Designing a minibinder for a UPF0301 protein

How does a small protein hold a surface that is partly oily and partly charged? This site offers nonpolar side chains to cover and an exposed strand to pair with, but they lie among polar loops, where any group that gives up water needs a new partner. The target is the UPF0301 protein CRENPOLYSF1_180009 from Gammaproteobacteria. Every structure and binding effect here is inferred by computation, not observed in an experiment.

Target sequence: MAHSIDMHNATYLNNQFIIAMPALTDPIFFHTVTYMCQHNEDGALGIVINRLANMKLGEIFKQMNISVTSETAANMPVFTGGPVQQQRGFVLHTNTNSGKWDMTMAVSDAISLTTSRDVIEAIAAGEGPEQYLVALGYAGWSEGQLEKEMLDNTWLNTPFGKQVLFDTSINMRWSAAAEQIGINITQLTAPAGHG

Starting binder, 79 residues: MTLREIVKEIKKELKLFNFGKKFTKVTIRYEDGKLKVKVYRDGDGGNLEFRFQFPVDDDDDDDDLTPEELAELAEEILE

The binder meets the target mainly through its first helix, its third strand and nearby loops. Each round makes replacements in the binder and is compared with the baseline, the best design up to that point.

Round 1. If we make E13L and K22L, do we lose affinity? Prediction: yes, affinity falls, and the baseline stays. E13, in the first helix, forms a salt bridge with target R88, hydrogen bonds to target T115 and rests against target M103. The loop residue K22 has no steady partner. Leucine can form neither of E13's polar bonds, a plausible cause, although the variant cannot be placed reliably and both replacements remain suspects.

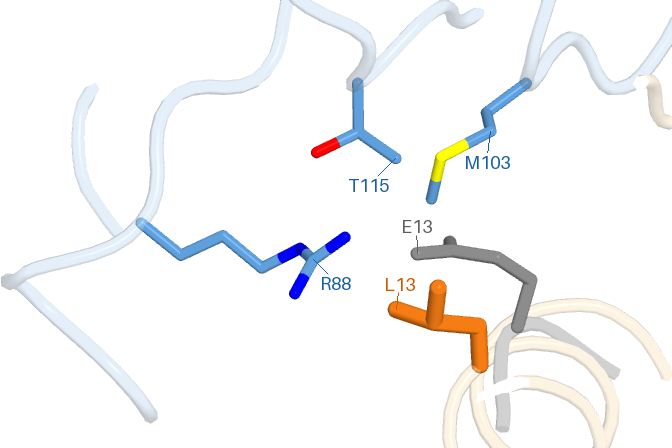
E13L beside target R88, M103 and T115, with the old side chain gray, the new one orange and target residues blue. Dashes in these pictures mark polar contacts in a single prediction; only those that persist from model to model count as bonds in the text.

Round 2. Do K34H and D44N leave binding intact? Prediction: yes, essentially untouched, so we keep the baseline. K34, on the second strand, pairs with target D102, while the loop residue D44 sits near the like charge of target E41. Giving up an attraction and relieving a repulsion might cancel, or neither may matter much. The variant's placement is too uncertain to tell.

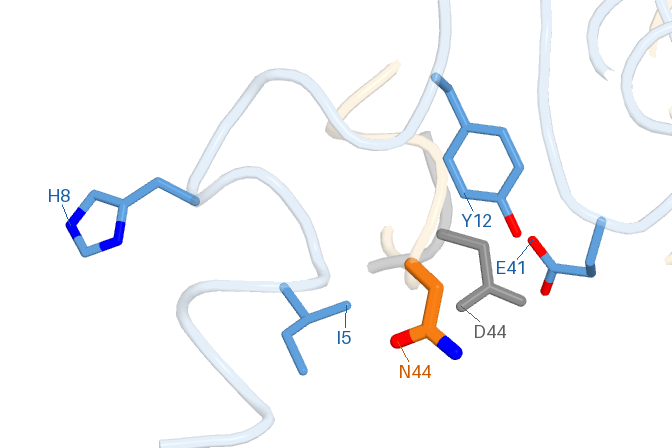
D44N with target I5, H8, Y12 and E41.

Round 3. Do L48F and F50K reduce the binder's affinity for the target? Prediction: yes, they reduce it, and neither is kept. Both lie on the third strand, where L48 only grazes target A106 and F50 lies against target M105. No dependable structure emerges, but we can suspect that a charged lysine covers methionine less well than an aromatic ring does.

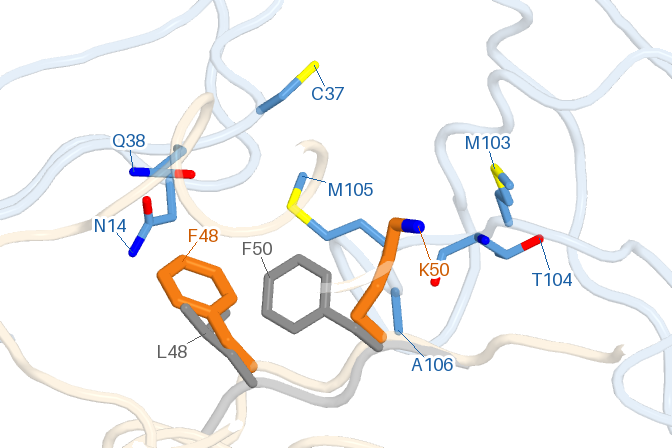
L48F and F50K laid onto the earlier design's pose, near target Q38, M105 and A106.

Round 4. Could you say whether R51Y with Q53N is a favorable change for binding? Prediction: yes, favorable, and this becomes the baseline. Both third-strand positions keep their backbone hydrogen bonds, 51 to target T104 and 53 to target D102. Where arginine touched target G99, the tyrosine covers S98 as well. Glutamine's side chain bonded to target D102 and the K100 backbone, whereas the shorter asparagine bonds to the target backbone at G99 and W101. Either adjustment may improve the fit against this loop.

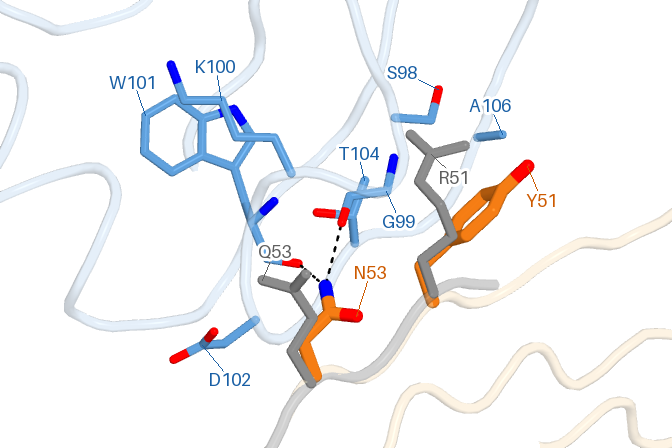
R51Y and Q53N along target S98 to D102 and T104.

Round 5. Which label suits E13D with K21W: beneficial, detrimental or neutral? Prediction: strongly detrimental, so both are dropped. Aspartate keeps the charge of E13 but is a carbon shorter, and may struggle to reach target R88. Tryptophan puts a bulky ring in a loop where K21 just brushes target N40 and D42. With no trustworthy placement of the variant, we cannot divide the blame.

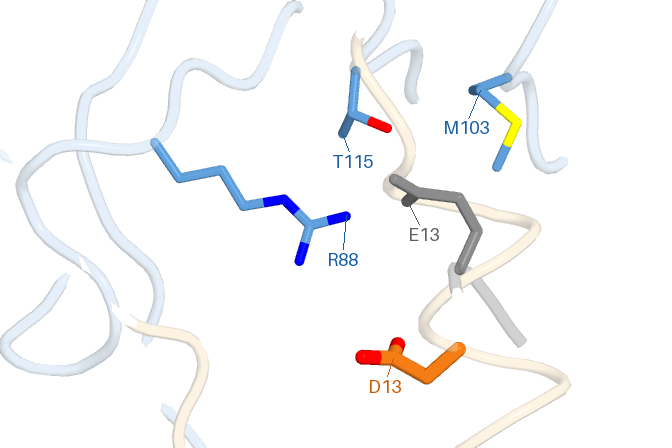
E13D near target R88, M103 and T115.

Round 6. What do E13D and Y51F mean for target engagement? Prediction: probably much weaker engagement, and the baseline holds. Phenylalanine retains the ring that lay on target S98 and G99 and removes only the hydroxyl. The binding geometry is again unresolved. E13D is common to this round and the previous one, which suggests that reach toward target R88 matters, though it is never tested alone.

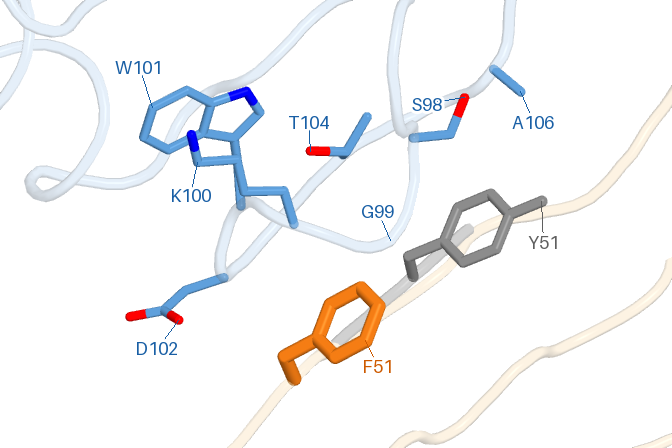
Y51F laid onto the earlier design's pose, near target S98, G99 and T104.

Round 7. If we make F19H and G43T, do we lose affinity? Prediction: no, we gain a great deal, and both enter the baseline. F19 lay against target A44 and L45, while the more polar histidine sits against target D42. Binder G43 had no lasting contact, but threonine meets target N40. Binder D44 also gains a backbone hydrogen bond and packing with target E41, and Y51 touches target T104. Together, the two loop replacements seem to seat the binder more closely on this polar turn.

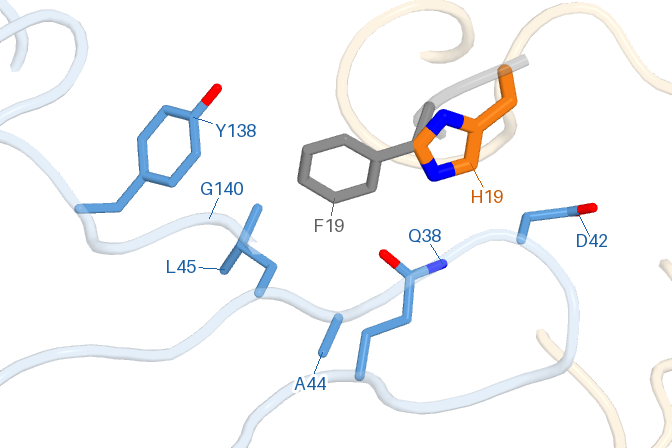
F19H among target Q38, D42, A44 and L45.

Round 8. Do K21F and E49M leave binding intact? Prediction: no, they impair it severely and are discarded. Phenylalanine touches target D42 as lysine did, and position 49 keeps its backbone bond to target A106. Binder H19 loses its contact with target D42, while F17 gains one with target T115. Removing a positive charge beside an aspartate may be costly, but these small shifts do not explain so large a drop.

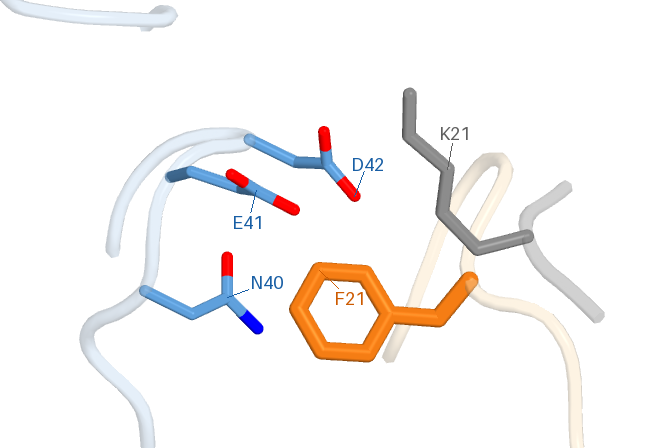
K21F beside target N40, E41 and D42.

Round 9. Do F17Y and D44K reduce the binder's affinity? Prediction: no, they raise it, giving a new baseline. In the first helix, tyrosine preserves phenylalanine's packing on target L45, M105 and L113 and its backbone bond to target Q38, and now leans on Q38 too. K44 keeps the aspartate's contacts with target Y12 and E41 without setting one negative charge beside another. Binder Y51 slips off target T104. Fuller packing and relieved repulsion are both reasonable explanations for the gain.

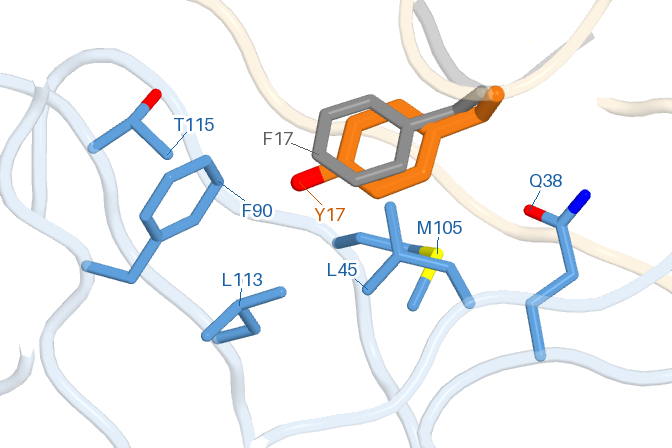
F17Y surrounded by target Q38, L45, M105 and L113.

Round 10. Would you call E13K with L16Y a favorable change? Prediction: no, unfavorable, so the baseline stands. Lysine abandons target R88 and T115 and pairs with target D102, which binder K34 loses. L16 lay on target L45, F90 and Y138, but tyrosine moves to target Q85, R88 and M103, hydrogen bonding to R88. Binder Y17 also shifts, leaving target L45 and bonding to the target backbone at M103 and L113. The new polar bonds apparently do not repay the lost ones and the lost packing.

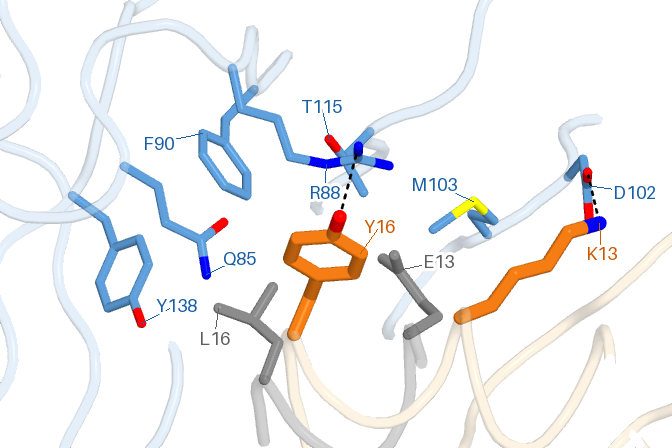
E13K and L16Y with target Q85, R88, F90, D102 and Y138.

Round 11. Are Y17V and E49Y beneficial, detrimental or neutral? Prediction: very detrimental, and neither goes forward. Valine keeps the backbone bond to target Q38, but of the tyrosine's packing partners it reaches only target M105. Binder L16 loses target L45, and Y51 trades target S98 for T104. Position 49 still bonds through its backbone to target A106. An underfilled pocket at 17 is the visible explanation, although this is also the second large predicted loss involving E49.

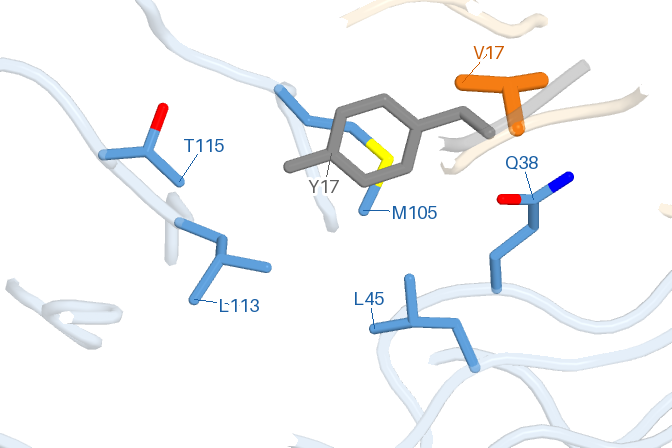
Y17V with target Q38, L45, M105 and L113.

Round 12. How do L16F and Y17F affect target engagement? Prediction: probably weaker engagement, leaving the baseline in place. F16 retains the leucine's partners and adds target R88. F17 stays on target L45, M105 and L113 and picks up T115, but no longer packs against target Q38. That contact may be part of the tyrosine's value, or the larger ring at 16 may fit less comfortably. The contacts alone do not decide it.

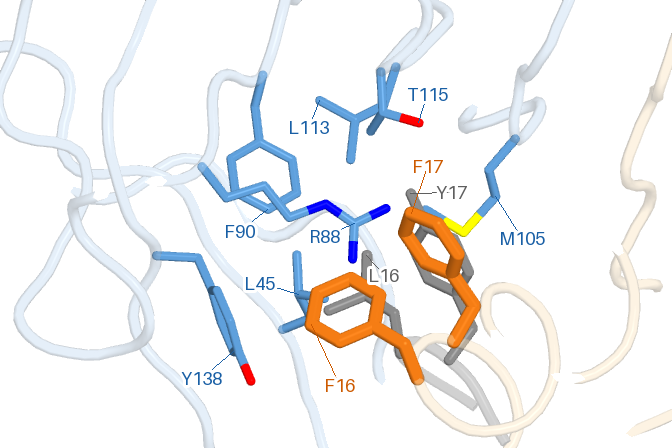
L16F and Y17F against target L45, R88, F90, M105 and Y138.

Round 13. If we make T24D and L48E, do we lose affinity? Prediction: no, we gain it, and both are carried forward. Position 24, on the first strand, has no stable target contact before or after. L48 only skimmed target Q38 and N40, whereas glutamate hydrogen bonds to both and packs on target Q38 and M105. Binder H19 gains a bond to the target D42 backbone, L16 trades target L45 for R88, and K21 loses its packing on target D42. A carboxylate accepting hydrogen bonds from amides is the likeliest source of the gain, though T24D may contribute indirectly.

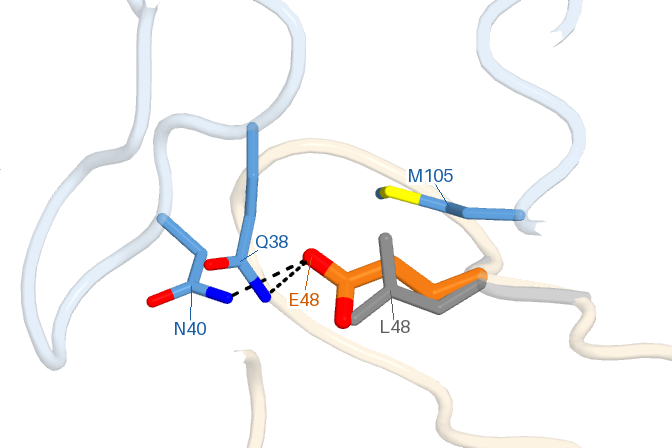
L48E next to target Q38, N40 and M105.

Round 14. Do E48K and Y51I leave binding intact? Prediction: no, they impair it, so E48 and Y51 stay. Lysine gives up the glutamate's hydrogen bonds and finds target N14 and the C37 backbone instead. Isoleucine maintains strand pairing with target T104 but uncovers target S98 and G99. Binder H19 and N53 also lose hydrogen bonds, to target Q38 and K100 respectively. Side-chain fit seems to matter even when the backbone pairing survives.

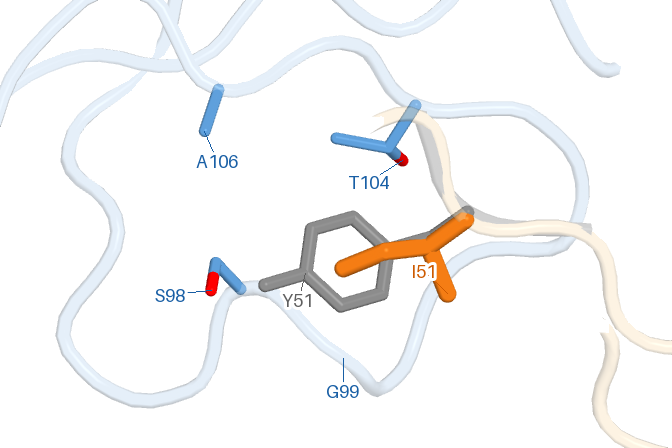
Y51I near target S98, G99, T104 and A106.

Round 15. Do L16Y and R41N reduce the binder's affinity? Prediction: yes, sharply, and the baseline is unchanged. As in round 10, tyrosine bonds to target R88 and touches Q85 while leaving target F90 and Y138. On the second strand, asparagine forfeits the salt bridge from binder R41 to target D42. Binder H19 loses its bonds to target Q38 and D42 too. Damage to both the nonpolar patch and the polar turn could account for the size of the loss.

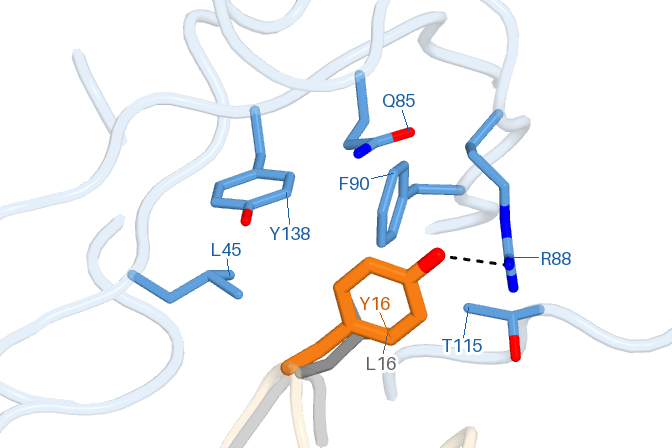
L16Y with target Q85, R88, F90 and Y138.

Round 16. Could you say whether L16F with N18S is a favorable change? Prediction: neutral, neither favorable nor harmful, and we retain the baseline. Phenylalanine keeps target R88 and Y138 while exchanging F90 for Q85. Neither residue at loop position 18 holds a steady contact. Binder R41 loses its salt bridge to target D42 and E48 leaves target M105, with little net effect, so that bridge may be dispensable. Phenylalanine appears tolerable at 16 here, which points tentatively to Y17F as the cost in round 12.

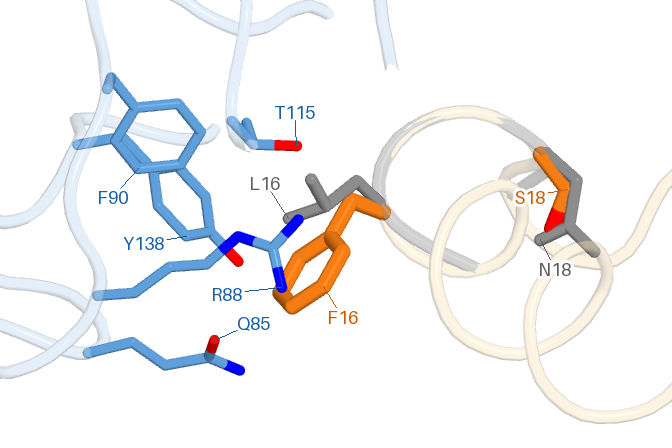
L16F and N18S with target Q85, R88, F90 and Y138.

The best design overall comes from round 13 and carries F17Y, F19H, T24D, G43T, D44K, L48E, R51Y and Q53N. It is predicted to bind far better than the start, with a confidently modelled interface.

Final binder: MTLREIVKEIKKELKLYNHGKKFDKVTIRYEDGKLKVKVYRDTKGGNEEFYFNFPVDDDDDDDDLTPEELAELAEEILE

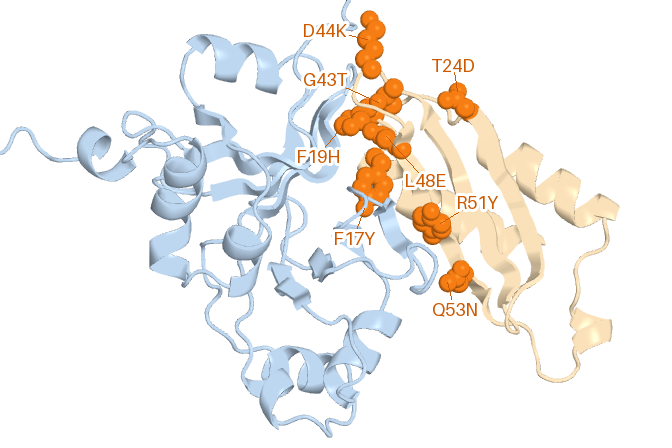
The whole final complex, with the target pale blue, the binder pale orange and side chains that differ from the start as orange spheres.

What, then, does this target want? Since replacements come in pairs, single-position preferences are inferences. On the helix, the predictions favor glutamate at 13, long enough to reach target R88 and T115, leucine at 16 against target F90 and Y138, and a large ring at 17, preferably tyrosine, over target L45, M105 and L113.

On the third strand, they favor backbone pairing from binder 49, 51 and 53 to target A106, T104 and D102. Around it they favor glutamate at 48 for target Q38 and N40, phenylalanines at 50 and 52 on the target's methionines, tyrosine at 51 over target S98 and G99, and asparagine at 53 for the loop backbone. Facing the target's acidic turn, N40 to D42, they favor polar or positive binder residues: H19, K21, R41, T43 and K44.

The predictions disfavor designs that shorten, neutralize or reverse E13, put tyrosine at 16, shrink residue 17, place an aromatic ring at 21, put lysine at 48 or 50, or replace Y51. Replacing E49 with methionine or tyrosine also accompanies large predicted losses, for reasons the contacts leave open.